Side-chain replacements in a nanobody designed against a DUF4314 domain-containing protein

The target is a bacterial DUF4314 domain-containing protein.

Target sequence: MKYPNKDYIEHLRRKYPPGTRLQLGCMEDEFPVPPGSMGTVECIDDAGQIHMNWDCGRSLALIPGVDSFSRLPVPKEKDGDAR

Starting nanobody, numbered sequentially along the chain: EVQLLESGGGEVQPGGSLRLSCAASGFTFSDSVMSWYRQAPGKQREWVSTITPSGIPMYAESVKGRFTISRDNAKNTLYLQMSSLRAEDTAVYYCAAAEGEGRRLRAREPSGYDYWGQGTLVTVKP

This is the structural model for those sequences.
């Protein structure tokens, strides 16, 4: 997909806003980050790539529909105060 | 032939401002991720800022709030507006381009860029 339509890009931005924590499943690349690597979303570009701040220091973007990855659970604040 | 030609460098007092330009040719500028890097004497090349084809900017922490990256796709030109300049900003500033079609991008990694300019010197004097 050369230039995804803007509805798709907006969907990605809603699903993966800046600050979202992701965990890599796998990616095909000559110099990949290791499977299981974690990182934080910086932004979604116009090509639909997710620009990452990986915990290991790399910046490789994720490509939705090509790479496998999952959202990490957001740590719950204690708004219910289960302690 | 691909060319990236930086301009706008010069000498400036601390707190001053400069606007850098990078004129691009020989590739599809409007589809490319564009970045500014800088290199002070004796130091490694340092990422400064990146802008996506549609104009989404990213900045190094050391320049946030002081520098503004922009682009004019109709003129194939990348810009860096620098304000509140400090002695630490003294460096040769480089324009870099990565064509993004079908390619995984690496905004903060110099190896992720296909084309580089020759640089323009910015000197912030006391």
């Amino acid at each position: 997909m050369k230039y995804p339509n803007k509805d798709y890009i907006e969907h990605l931005r809603r699903k993966y806003p800046p600050g979202t924590r992701l965990q890599l499943g796998c990616m095909e690349d000559e110099f990949p980050v290791p499977p299981g690597s974690m990182g934080t979303v910086e932004c979604i570009d116009d090509a639909g790539q997710i620009h990452m701040n990986w915990d290991c220091g790399r910046s490789l973007a994720l490509i939705p529909g090509v790479d496998s990855f999952s959202r990490l659970p957001v740590p719950k604040e204690k708004d219910g105060d289960a302690r | 032939e691909v060319q990236l030609l930086e301009s706008g460098g010069g000498e400036v007092q601390p707190g001053g401002s400069l606007r850098l330009s990078c004129a691009a040719s020989g590739f599809t500028f409007s589809d490319s991720v564009m970045s500014w890097y800088r290199q002070a004497p004796g130091k490694q090349r340092e990422w400064v800022s990146t802008i996506t084809p549609s104009g989404i900017p990213m900045y190094a922490e050391s320049v946030k709030g002081r520098f503004t990256i922009s682009r004019d796709n109709a003129k194939n030109t990348l810009y860096l507006q620098m304000s509140s300049l400090r002695a630490e900003d003294t460096a040769v500033y480089y324009c870099a381009a990565a064509e993004g079609e079908g390619r995984r991008l690496r905004a903060r990694e110099p190896s992720g860029y296909d084309y580089w300019g020759q640089g323009t010197l910015v000197t912030v004097k006391p």

All structures and effects described here are computed predictions, and none has been checked by experiment.

Design 1 makes the replacement L105->Q in CDR3 of the starting nanobody, which serves as the template until a variant improves on it. L105 rests against target Q49 and H51, and its backbone hydrogen-bonds to target Q49 and A61. The predicted grip of this variant on the target neither tightens nor loosens, and the template stays. Q105 keeps the backbone bonds and the contact with H51, suggesting that the main chain matters more here than a hydrophobic side chain.

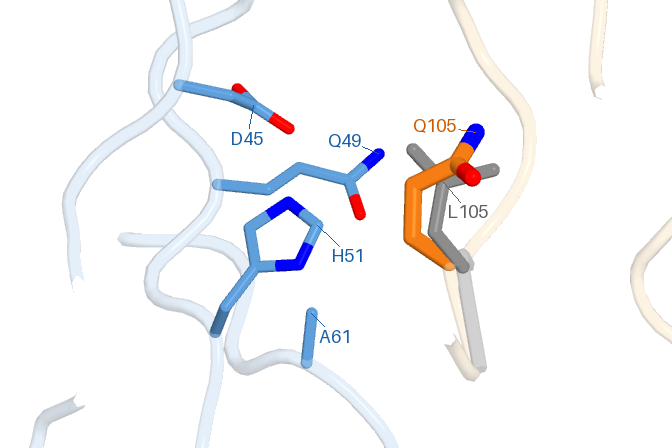
L105->Q near target D45, Q49, H51 and A61, with the old side chain in gray, the new one in orange and target residues in blue. Dashes in these pictures mark polar contacts in a single prediction; the discussion ignores those that don't recur across predictions.

Design 2 combines R103->N + A107->L in CDR3. Both original residues hydrogen-bond through their backbones, R103 to target Q49 and A107 to target S59. With this pair, the nanobody is expected to end up binding worse, and neither replacement is kept. The model cannot place the variant reliably. New side chains may disturb backbone bonds by reshaping the loop, but either replacement could be responsible.

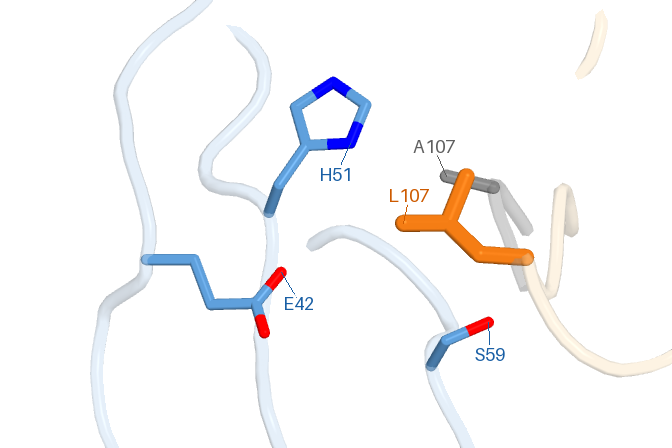
A107->L laid onto the template's pose, with target E42, H51 and S59.

Design 3 carries R104->I in CDR3. R104 forms salt bridges with target D29 and D67, hydrogen-bonds to the target backbone at E28 and A61, and lies against target M27, L60 and I63. The model estimates that the replacement greatly diminishes binding, so the template stands. No dependable binding geometry emerges. Isoleucine is hydrophobic, but it lacks the reach, charge and hydrogen-bond donors that probably suit arginine to this acidic site.

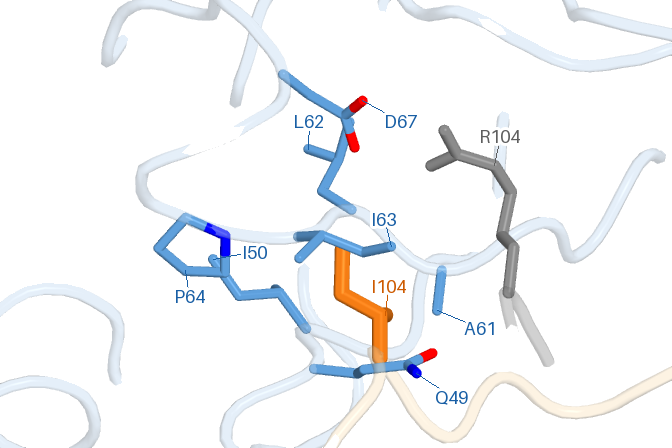
R104->I overlaid on the template's pose, with target Q49, A61, I63 and D67.

Design 4 reverses two CDR3 charges with R104->D + E109->R. R104 pairs with target D29 and D67, while E109 forms a salt bridge with target R58 and hydrogen-bonds to target S59. Relative to the template, the combination is predicted to be strongly detrimental to binding, and it is dropped. Its position on the target is uncertain. In the template's arrangement each new residue would face its own charge, so repulsion is plausible at either site.

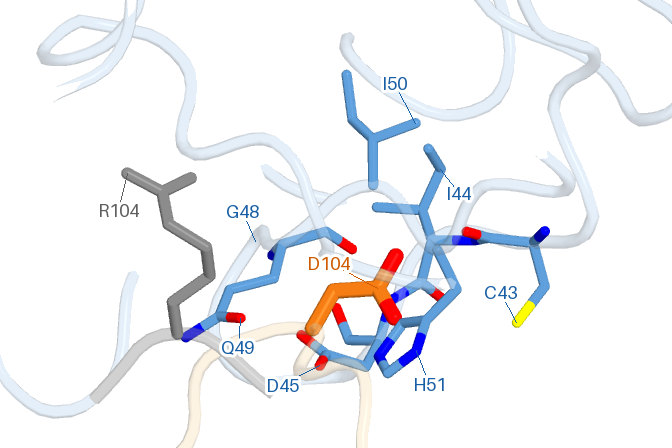
R104->D laid onto the template's pose, with target C43, D45, Q49 and H51.

Design 5 introduces R106->S in CDR3. R106 forms a salt bridge with target D29 and touches target L60, but also sits near the positive charge of target R58. Set against the template, the variant is about equal in computed binding and is not adopted. S106 still touches L60, while the salt bridge disappears, as does a hydrogen bond from nanobody E109 to target S59. Relief from the repulsion with R58 may offset these losses.

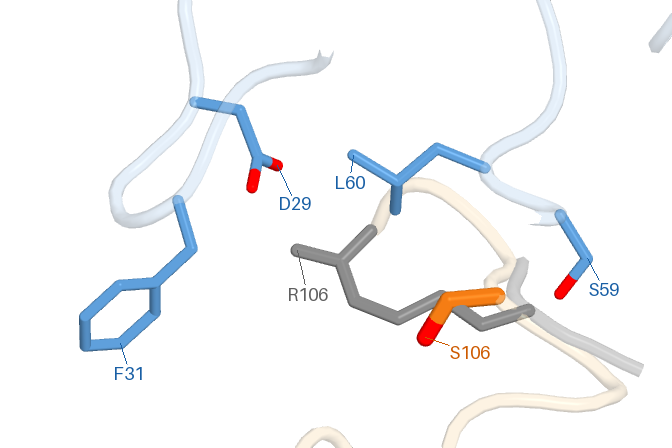
R106->S with target D29, F31, S59 and L60.

Design 6 joins D31->L + R104->W. D31, in CDR1, touches and hydrogen-bonds to target Y3, and R104 links target D29 and D67. With these replacements, the modelled hold on the target loosens sharply, and the template is retained. The new contacts cannot be assigned with confidence. A bulky, neutral tryptophan is unlikely to reproduce the arginine's network, although its effect cannot be separated from that of the CDR1 change.

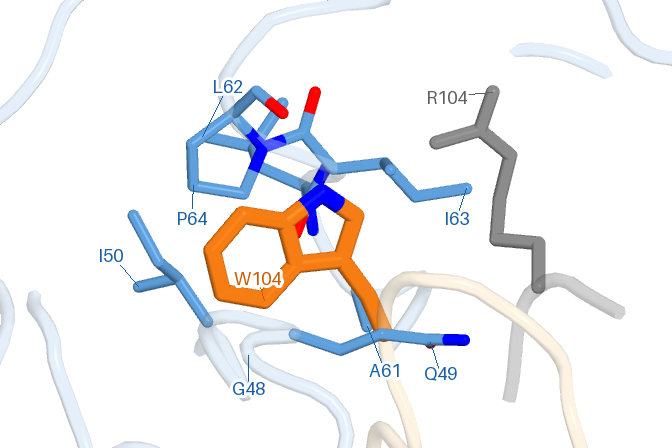
R104->W superimposed on the template's pose, with target Q49, A61, L62 and I63.

Design 7 makes T52->R in CDR2, where the threonine only grazes target D45. The predicted grip of the variant loosens, and T52 stays. The model settles on no reliable pose, so contacts offer no explanation. An arginine might be expected to pair with the nearby aspartate, but there may be too little room for so long a side chain.

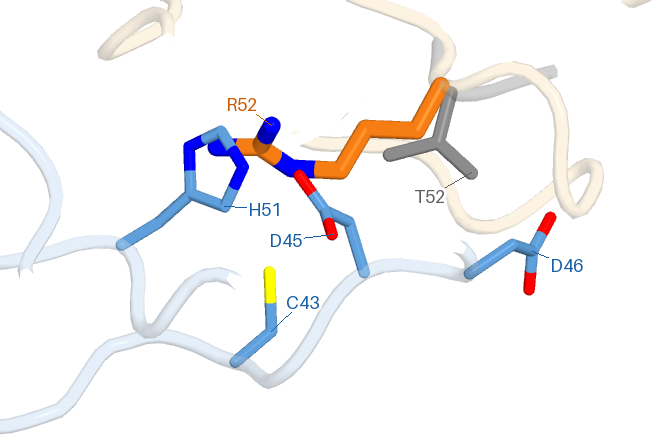
T52->R laid onto the template's pose, with target C43, D45, D46 and H51.

Design 8 carries G100->Q in CDR3, where the glycine makes only marginal contact with target Q49. The nanobody ends up binding far better in the prediction, and this variant becomes the template. Q100 hydrogen-bonds to target D45 and rests against target A47. The likely reason is that glutamine reaches across space that glycine leaves empty and offers an amide donor to the carboxylate. Replacing glycine may also make the loop less flexible.

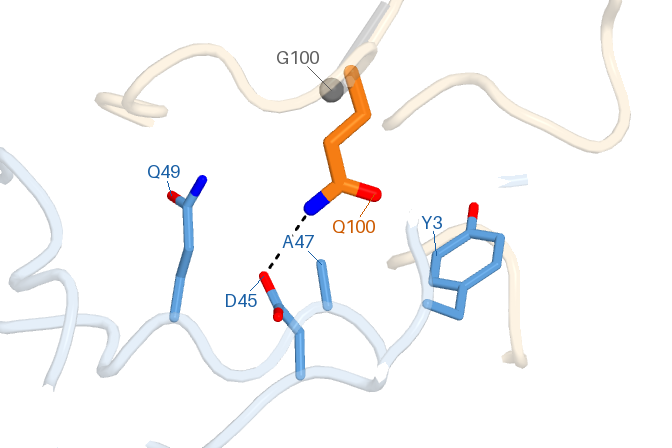
G100->Q with target Y3, D45, A47 and Q49.

Design 9 adds R104->N + A107->L to the template, which now contains Q100. R104 occupies the site between target D29 and D67, and the backbone of A107 bonds to target S59. The model estimates that the pair leaves binding essentially unchanged, and it is not carried forward. The nanobody, however, sits differently: N104 touches target M1 and V66, while L107 lies against target Q49 and bonds to it through the backbone. The result probably reflects an alternative binding arrangement and does not show that asparagine can do the arginine's job.

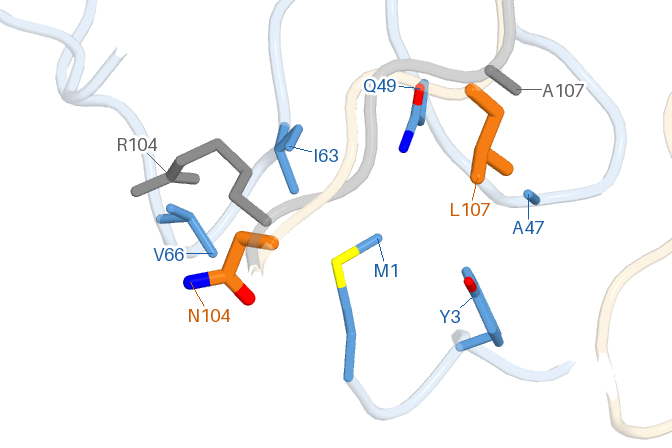
R104->N + A107->L with the template laid onto the new pose, showing target M1, Q49, I63 and V66.

Design 10 makes the single replacement A107->V, at the alanine whose backbone hydrogen-bonds to target S59. Relative to the template, this is predicted to be beneficial for binding, and V107 joins Q100 in a new template. Valine makes the same backbone bond and gains no other contact, so the contacts do not explain the improvement. One possibility is that its beta-branched side chain favors an extended backbone and steadies this stretch of CDR3.

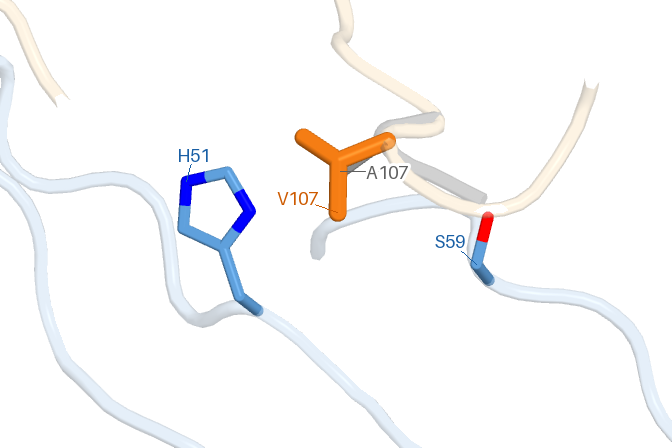
A107->V with target H51 and S59.

Design 11 places aromatic residues in CDR3 through R104->W + R106->F. Both arginines pair with target D29 and touch target L60, and R104 also pairs with target D67. Set against the template, the variant is far inferior in computed binding and is discarded. Its placement is unreliable. Because serine is tolerated at position 106 in design 5, the loss of R104 is the more likely cause, although phenylalanine may carry a cost of its own.

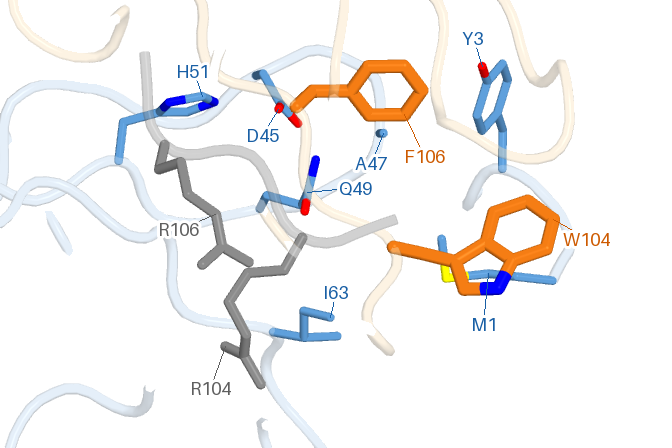
R104->W + R106->F with target Y3, D45, Q49, H51 and I63.

Design 12 combines S54->F + R104->L. In the current template, S54 of CDR2 touches and hydrogen-bonds to target D46, while R104 keeps its salt bridges and lies along target M27, L60 and I63. With this pair, the predicted hold on the target loosens greatly, and the template remains. No trustworthy pose is obtained. Both replacements put nonpolar groups where polar ones meet target carboxylates, so either could contribute.

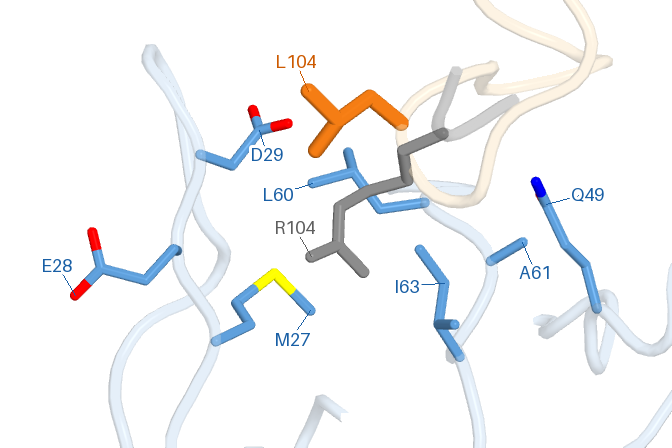
R104->L overlaid on the template's pose, with target M27, E28, D29, L60 and I63.

Design 13 changes the same positions with S54->K + R104->M, replacing the serine bonded to target D46 and the arginine paired with target D29 and D67. The modelled grip of this variant loosens markedly, and it is set aside. Its contacts are uncertain. Lysine could in principle pair with D46, and methionine mimics the arginine's flexible stem without its charged tip, but this design alone cannot separate their effects.

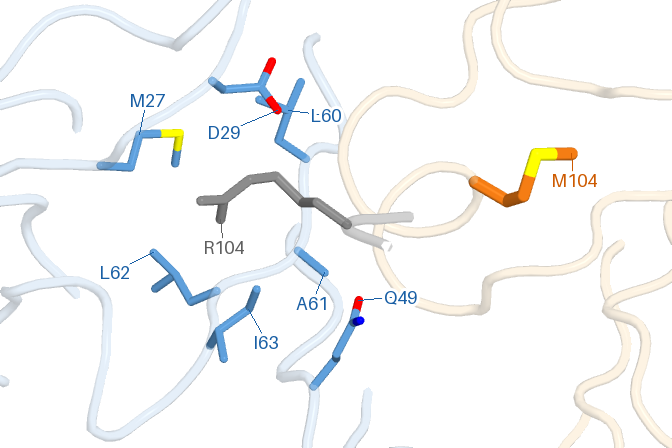
R104->M laid onto the template's pose, with target M27, D29, L60, A61 and I63.

Design 14 carries E109->M in CDR3. E109 lies against target R58 and S59, forming a salt bridge with the former and hydrogen bonds with the side chain and backbone of the latter. The nanobody is expected to end up binding far worse, so E109 is kept. The model finds no convincing placement for the variant. Methionine is of similar size but uncharged and a poor hydrogen-bond acceptor, which suggests that the carboxylate is what this position needs.

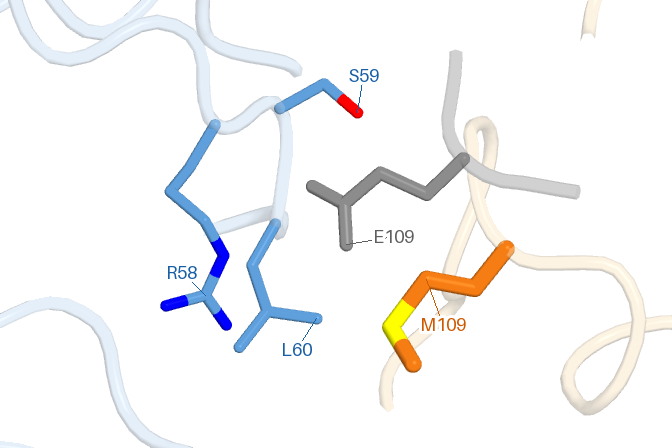
E109->M with target R58, S59 and L60.

Design 15 pairs Q100->R + L105->V. Q100 hydrogen-bonds to target D45, and L105 touches target H51 while its backbone bonds to target Q49 and A61. The model estimates that the pair severely diminishes binding, and neither replacement is retained. The bound arrangement is left in doubt. Arginine may be too long for the space beside D45, or valine may crowd the backbone bonds at position 105, but neither is examined alone.

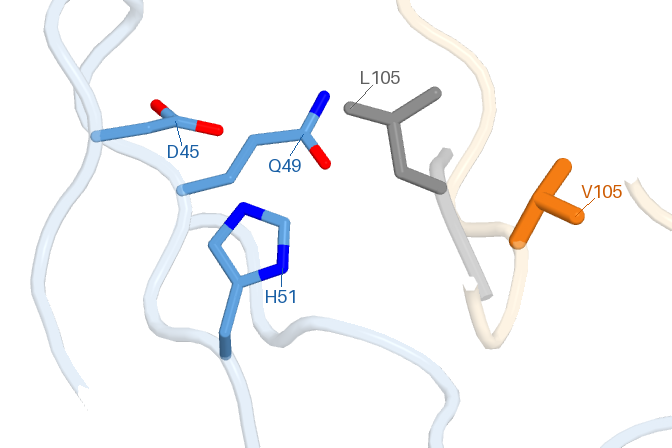
L105->V superimposed on the template's pose, with target D45, Q49 and H51.

Design 16 makes R104->M by itself, at the arginine that links target D29 and D67 and rests on target M27, L60 and I63. Relative to the template, it is predicted to be highly detrimental to binding, and R104 stays. No reliable complex is obtained. A long nonpolar chain apparently cannot stand in for the guanidinium group. This replacement is also enough to account for the outcome of design 13, which therefore says little about lysine at position 54.

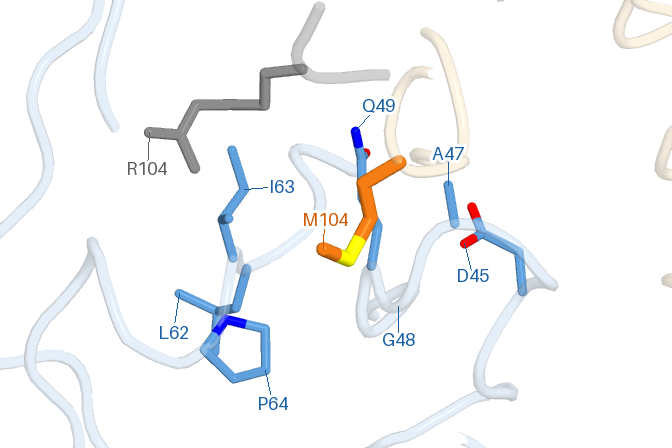
R104->M laid onto the template's pose, with target D45, A47, Q49 and I63.

Design 17 introduces R108->L in CDR3. R108 hydrogen-bonds to target N53 and to the target backbone at M52 and R58. It also rests on target S59 and bonds to it through its own backbone. Set against the template, the variant shows far inferior computed binding and is not kept. Its pose is unresolved. The leucine side chain cannot donate hydrogen bonds, so it probably leaves this end of the loop poorly anchored.

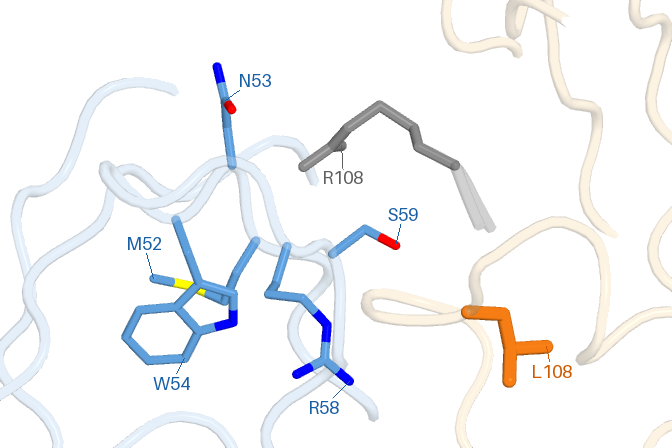
R108->L overlaid on the template's pose, with target M52, N53, W54, R58 and S59.

Design 18 combines S54->R + L105->Q. S54 hydrogen-bonds to target D46, and L105 touches target H51, with backbone bonds to target Q49 and A61. With these replacements, the predicted hold on the target tightens, and both enter the template. R54 forms a salt bridge with D46 and lies against it and target Y3, while Q105 preserves the leucine's contacts. The new charge pair is a plausible source of the gain, since L105->Q is neutral in design 1. That comparison uses a different template, however, and S54->R is not examined alone.

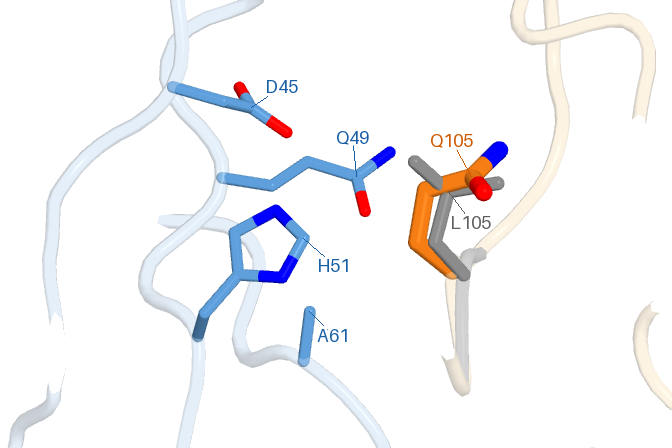
L105->Q with target D45, Q49, H51 and A61.

Design 18 is the best of the series. It differs from the starting nanobody by S54->R + G100->Q + L105->Q + A107->V and is predicted to bind far better, with a confidently modelled interface.

Its sequence is: EVQLLESGGGEVQPGGSLRLSCAASGFTFSDSVMSWYRQAPGKQREWVSTITPRGIPMYAESVKGRFTISRDNAKNTLYLQMSSLRAEDTAVYYCAAAEQEGRRQRVREPSGYDYWGQGTLVTVKP

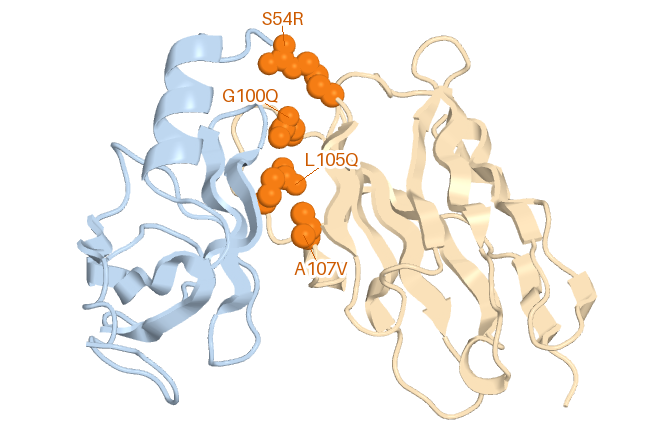
The whole final complex, with the target in pale blue, the nanobody in pale orange and the side chains that differ from the start as orange spheres.

The predictions favor a binder that lays its CDR3 backbone along target Q49, S59 and A61 and secures it with well-matched polar side chains. Single replacements point to three anchors on the nanobody: arginine at 104 for target D29 and D67, arginine at 108 for target N53 and the nearby backbone, and glutamate at 109 for target R58 and S59. At the target's acidic D45 and D46, the model favors glutamine at nanobody position 100 and, less certainly, arginine at 54. Valine is preferred to alanine at 107, whereas 105 accepts leucine or glutamine and 106 accepts arginine or serine. Nanobody I56 and M58 add packing around target C43, but are not varied.

The predictions chiefly argue against hydrophobic replacements at 104, 108 and 109, and against reversing the charges at 104 and 109 together. The only variant that loses R104 without a predicted penalty adopts a different pose. They also disfavor adding positive charge merely because an acid is nearby: arginine fares worse at 52, as it does at 100 when paired with valine at 105. A charged side chain appears to help only where it has the room and reach to meet its partner.